# Shaping a minibinder against a YbjN domain protein

The starting design was an 80-residue minibinder that laid its second helix across the strands of a YbjN domain-containing protein from Maritimibacter.

Target sequence: MSRKVIAAVLAILAAPALAQEQKSLESKPLDAPASVQAPMSDRVIASDPQTFVAFFEDAGMPARLTEDTVGDPLVEYRSNGDKMSLFFYDCEDNVDCQAVQFYAGYRAENVTLETINSWNTDRRFVRSYLTDEGVARIEMDVATSNDGLSTGDFDALLELWLDSVVLFEDHIKW

Starting binder: MKKIQITIDFSEEELEELLGPIDYNDKEARKKVLDFEFDLAQEVEEILEEKGYVVLPSESEYENGELRFIVEPLPRKEDL

Folding the sequences together gives this model.
Amino acid sequence: MSRKVIAAVLAILAAPALAQEQKSLESKPLDAPASVQAPMSDRVIASDPQTFVAFFEDAGMPARLTEDTVGDPLVEYRSNGDKMSLFFYDCEDNVDCQAVQFYAGYRAENVTLETINSWNTDRRFVRSYLTDEGVARIEMDVATSNDGLSTGDFDALLELWLDSVVLFEDHIKW
Amino acid sequence: MKKIQITIDFSEEELEELLGPIDYNDKEARKKVLDFEFDLAQEVEEILEEKGYVVLPSESEYENGELRFIVEPLPRKEDL
């Protein structure tokens, strides 16, 4: 562990920022009921990133839509409080994306190419690689096309991903 | 009990000093910064827990070099 990291943690001069009273925005006018709210789609579609936000929120996982560094959509969600990222790929001018990617990266000591290869040999869905900086990454790509995936199928993929995170952490001794 | 906020903040220049040059026109840049933030957050959470605090994940966040932890003292068994 670098001494810079330890010093950052011990920034004692960080007299805590006080919890601020939130200024609650105005009470919402009730009943603008003229519009009928359509049911949410039972599909997730990479070309419509909000479908993923709705999926996570319906599953009790707070989520928000943001952007990555090139302007493509990025969905952040929380699983048991832990922040997680869903990247979007195969986009045209930052829209009409055709795939999403579950992502995690671990700077773990003593992870070797042999460790990574054994994971990839033994696992079918989630691929791993080691970056030049020594980060062990796992990724699972899901294509949706413009037809999308049912939320039931995506829920199964999410469960597979979350289980794989646990198994990978054990595999690299995290 | 009063919640305590701890913030650790890295400028873009400091991130590049730690991670090497970052190409912000490349999706890889987001992953590099995210990898760093996750690793640091895990170490900080472990230290805070060792010191008798619990980190509240739903109120804590990190993004683009800023890590913000909301913590509380751990409950004591003698207080039951």

All structures and outcomes here are computed predictions that no experiment has verified.

Binder residues K31, L34 and D35 gathered around target Y103, while binder F38 and Q42 rested against target W174. Just before the helix, binder K27 paired with target D68 and D72. The binder's second strand ran beside a basic patch formed by target R64, R78 and K83. Below, residues belong to the binder unless marked as the target's.

## The second helix and its flanking loops

Step 1 combined N25I and D35S. N25 had grazed target V70, while D35 had hydrogen-bonded to target Y103, touched V135 and formed a salt bridge with R137. After these mutations, predicted affinity was lower. I25 still grazed target V70, and S35 kept the hydrogen bond and touched target G105. Losing the salt bridge may have outweighed new contacts elsewhere with target K4 and I12.

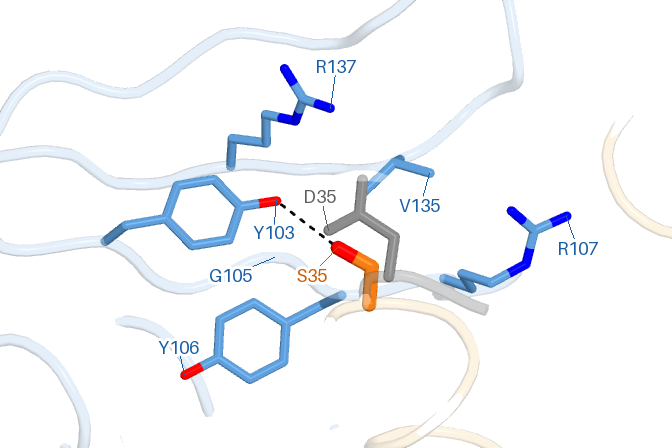
D35S near target Y103, G105 and R137, with the old side chain gray, the new one orange and target residues blue. Here and below, any dashes link polar atoms that lie close in one sampled model; the discussion ignores those that don't recur across predictions.

Step 2 returned to the starting design with I4K in the first strand and I47V in the second helix, neither site in steady contact with the target. The pair was predicted to strengthen binding and became the current lead. The pose shifted and D35 reached target R107, but neither new residue made steady contact, leaving the gain without a clear explanation.

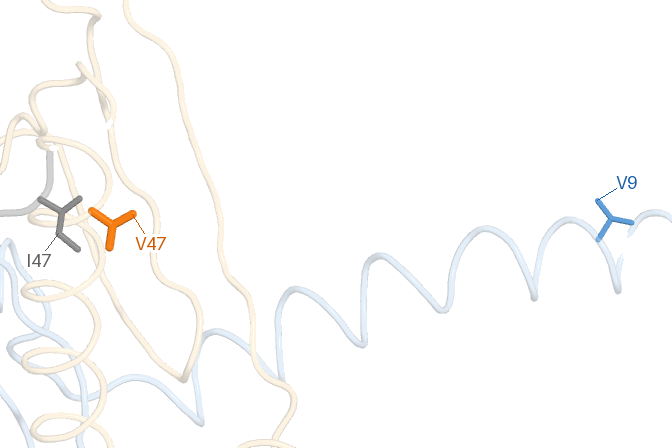
I47V beside target V9.

Step 3 introduced E28Q and Q42W in the helix, where E28 had paired with target R137 and Q42 had touched target W174. Against the current lead, the variant lost heavily on predicted affinity. Q28 hydrogen-bonded to target Y89, and W42 stayed against target W174. The bulky ring may have helped shift the pose, though neither mutation was tested alone.

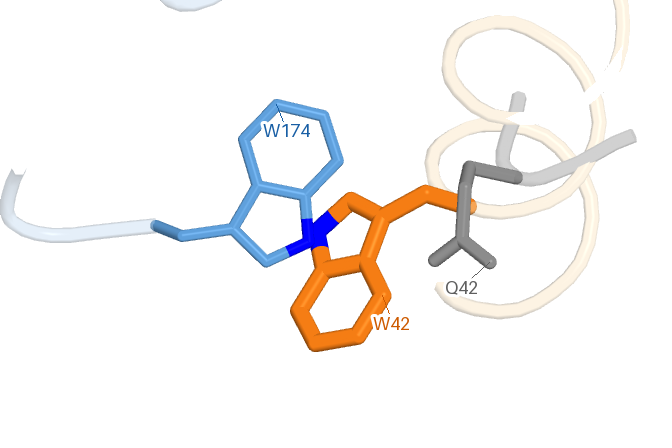
Q42W beside target W174.

Step 4 made K27G and E61K. Loop residue K27 had formed salt bridges with target D68 and D72, and strand residue E61 with the basic patch. The mutations greatly weakened modelled binding, and no reliable pose emerged. Both probably spoiled charge matching, since glycine removed a positive charge near acids and lysine added one near bases.

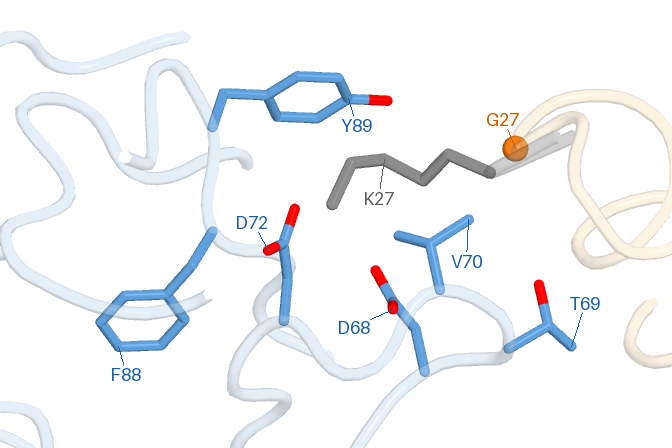
K27G laid onto the earlier pose, near target D68, D72 and Y89.

Step 5 paired E28R, at the partner of target R137, with S58E, at a loop residue that had brushed target R78 and G81. Afterward, computed affinity was far lower. E58 made only the same faint contacts, and R28 scarcely reached target R137. Placing one arginine near another was a plausible cost.

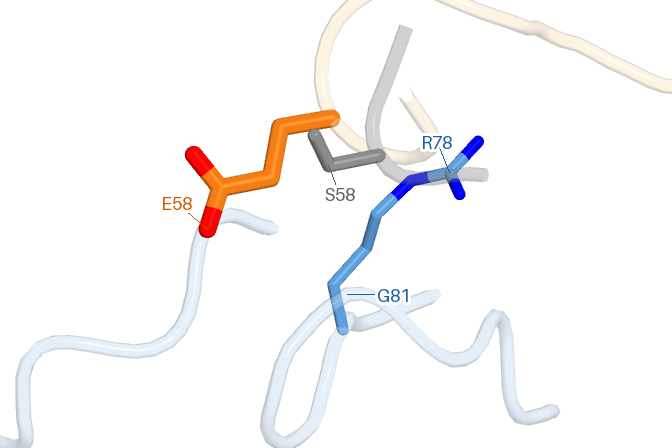
S58E near target R78 and G81.

Step 6 tried A29L and Q42L, at helix positions that had rested on target T69 and W174, respectively. These were predicted to weaken binding sharply. Both leucines kept those partners, but D26 lost its backbone hydrogen bond to target T69. Position 29 may have had little spare room, or position 42 may have preferred a polar side chain.

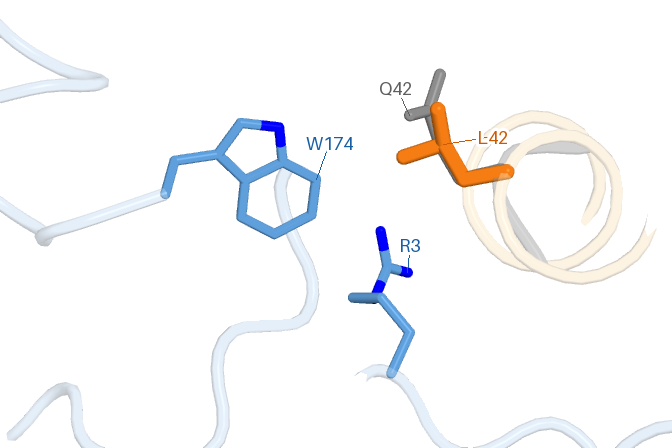
Q42L near target R3 and W174, with the old binder laid onto the new pose.

## The basic patch and outlying positions

Step 7 made K2E near the amino terminus and E59D in the second strand. Neither old residue had steadily touched the target. The variant won on predicted affinity and became the current lead. E2 remained free of steady contacts, while D59 formed salt bridges with target R78 and K83, and E37 also paired with target K83. Better placement of acids against this patch was a likely contributor.

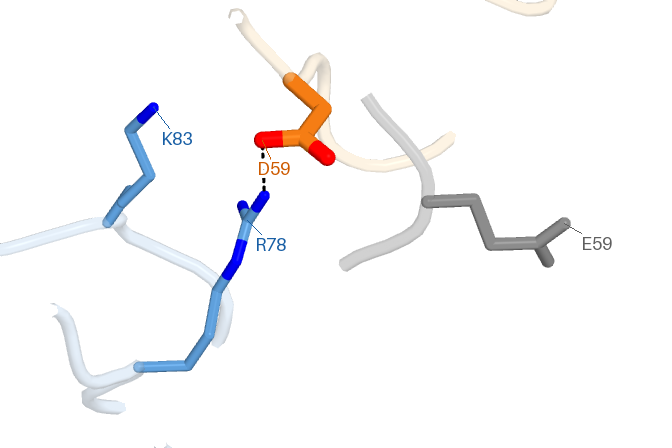
E59D near target R78 and K83, with the old binder laid onto the new pose.

Step 8 restored a lysine through E2K and added V44I in the second helix, both at sites without steady target contact. This weakened predicted binding. Neither new residue engaged the target, yet the pose shifted and E37 lost target K83. Because D59 was still present, the charge at position 2 may have mattered indirectly, although V44I could also have been responsible.

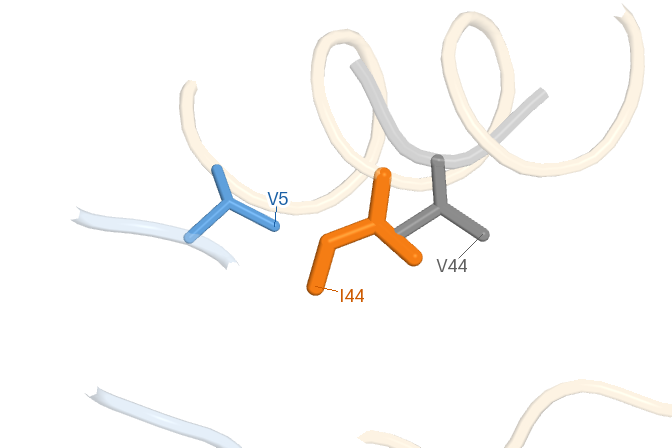
V44I near target V5, with the old binder laid onto the new pose.

Step 9 combined Q5K, at a first-strand site with no steady partner, and P57R, at a loop proline lying against target G81. With these mutations, expected affinity was much lower, and the binder could not be placed reliably. Arginine may have loosened the loop or repelled nearby target R78.

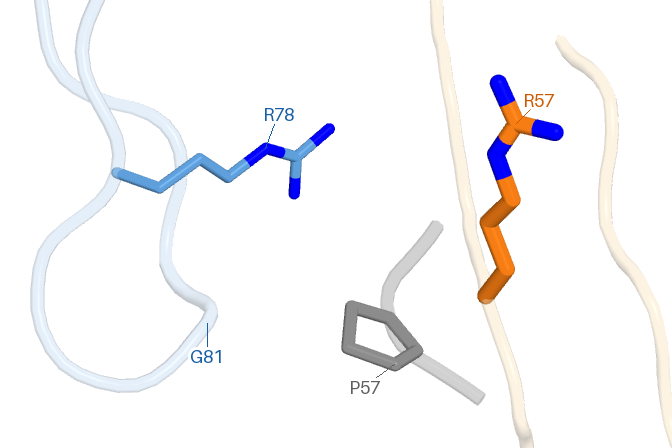
P57R laid onto the earlier pose, near target R78 and G81.

## The helix face and supporting strands

Step 10 introduced the loop mutations D26N and P75V. D26 had made a backbone hydrogen bond with target T69, whereas P75 had no steady partner. Binding was predicted to weaken greatly, with no dependable pose. The contacts did not explain this, since asparagine can form the same backbone bond.

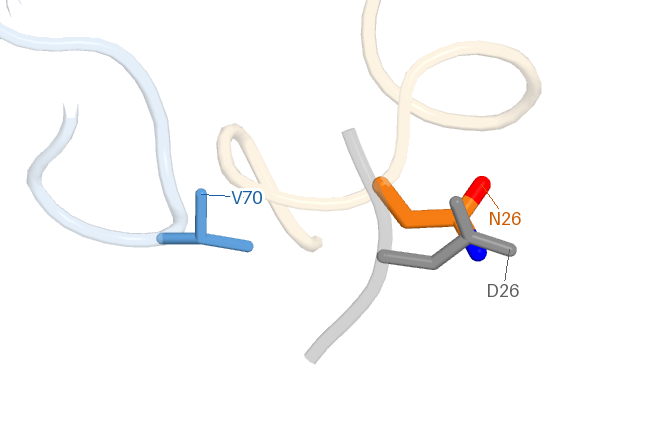
D26N laid onto the earlier pose, near target V70.

Step 11 made K32H and D39V, replacing helix residues that had formed salt bridges with target E133 and R107, respectively. The variant fell far behind the current lead on modelled affinity. H32 hydrogen-bonded to target R107, and V39 touched target R107 and W174. These contacts were probably poor substitutes for the charge pairs.

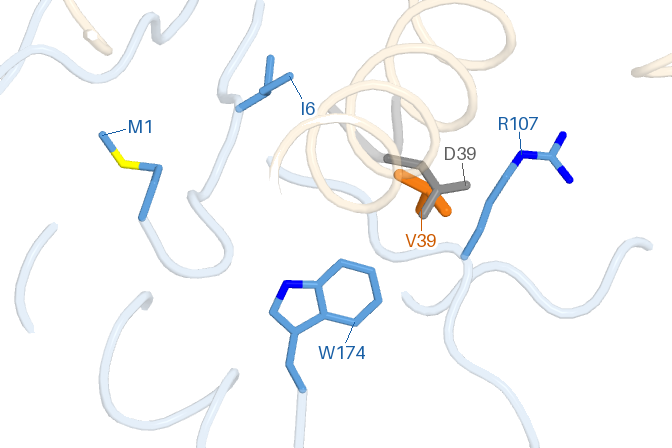
D39V near target R107 and W174.

Step 12 paired Y24F with K31R. Loop residue Y24 had touched target T69. K31 had lain against target F87 and Y103, hydrogen-bonded to target Y89 and Q101, and paired with target E139. The mutations severely weakened predicted binding and left no trustworthy pose. Arginine kept the charge, but its broad, flat tip may not have fitted this closely surrounded site.

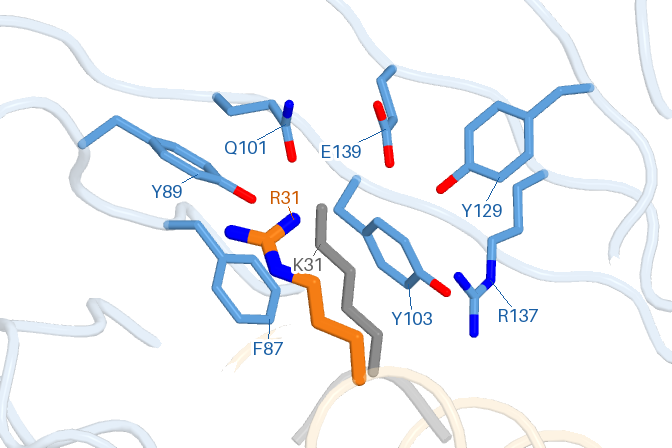
K31R laid onto the earlier pose, among target F87, Y89, Q101, Y103 and E139.

Step 13 tried F10N and E43A. First-strand F10 had lacked steady target contact, and helix residue E43 had only skimmed target I6. After the change, computed affinity was far lower and the pose was uncertain. So little direct contact was at stake that damage to the binder's own fold was a possible cause.

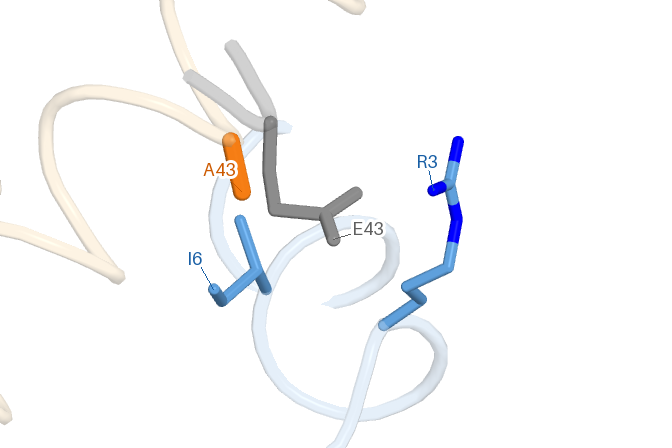
E43A laid onto the earlier pose, near target R3 and I6.

Step 14 combined Y24K, at the loop contact with target T69, and P73I, at a third-strand site without a steady partner. The pair was predicted to strengthen binding and became the current lead. K24 only brushed target T69 and V70, and I73 made no steady contact. In the shifted pose, F10 met target K4 and V5, E14 paired with target K4, and E28 lost target R137. Isoleucine suits strands better than proline and may have steadied the fold, but its effect was not isolated.

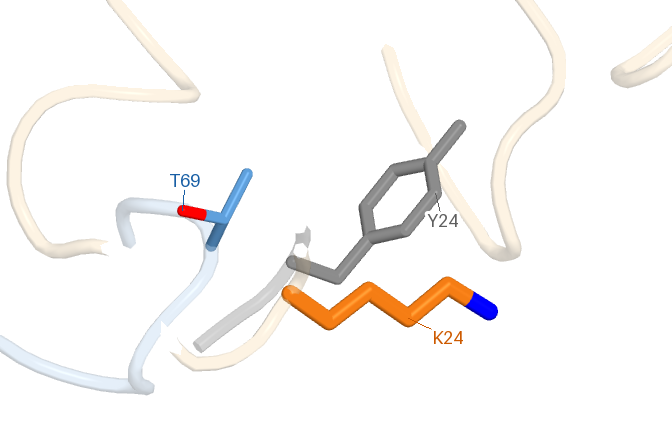
Y24K beside target T69.

Step 15 made E37M and R68V. Helix residue E37 had by then only grazed target K83, and third-strand R68 had no steady partner. Against the current lead, the variant lost badly on predicted affinity. M37 had no steady contact, V68 touched target L25, and D59 lost a salt bridge to target R64. Weaker attraction to the basic patch may have contributed.

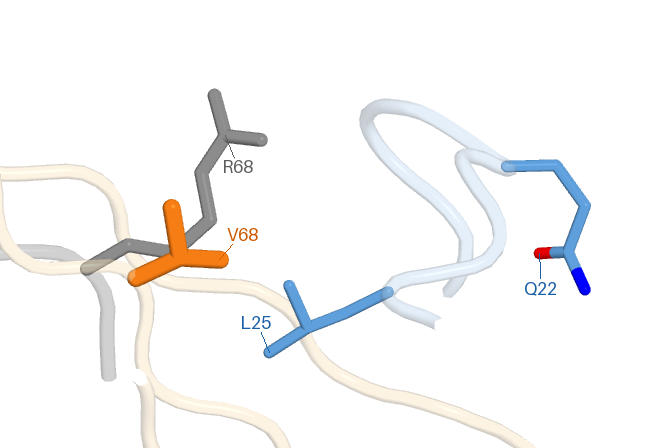
R68V near target Q22 and L25.

Step 16 introduced L34R and I70Q. L34 had lain against target F87 and Y103, and third-strand I70 against target S27. The mutations had essentially no effect on predicted binding, so the current lead stayed. R34 kept target Y103 and hydrogen-bonded to the backbone of target G105, while Q70 had no steady partner. Gains and losses apparently balanced.

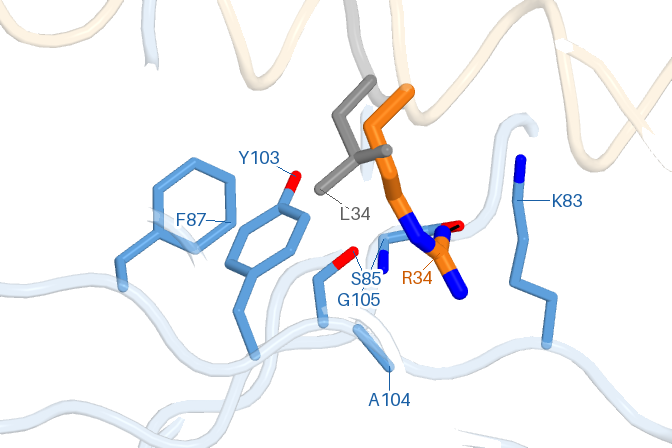
L34R near target F87, Y103 and G105.

## The whole interface

The best design came from step 14 and carried K2E, I4K, Y24K, I47V, E59D and P73I. It was predicted to bind far better than the start, in a confidently modelled pose.

Final binder: MEKKQITIDFSEEELEELLGPIDKNDKEARKKVLDFEFDLAQEVEEVLEEKGYVVLPSDSEYENGELRFIVEILPRKEDL

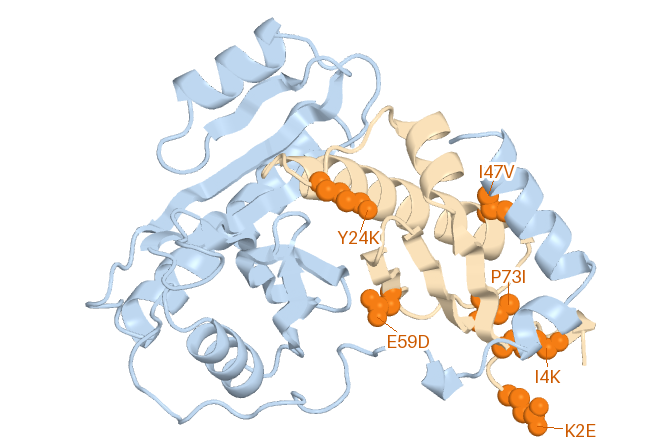
The final complex, with the target pale blue, the binder pale orange and side chains that differ from the start as orange spheres.

The predictions favored a helix across the target's strands, with lysine at 31 reaching past aromatic rings to target E139. Around it, they favored matched charges: K27 for target D68 and D72, D35 for target R137, D39 for target R107, and acids such as D59 by the basic patch. Nonpolar contacts completed the interface, with F38 against target Y106 and W174, and I6, I8, F10, V47 and L48 along the target's amino-terminal helix. L34 covered target F87 and Y103, although arginine was tolerated there alongside I70Q.

Because mutations came in pairs, lessons about single positions remained inferences. With that caution, the predictions argued against removing those matched charges, adding positive charge beside the target's basic residues, enlarging K31, or putting large hydrophobic side chains at positions 29 and 42.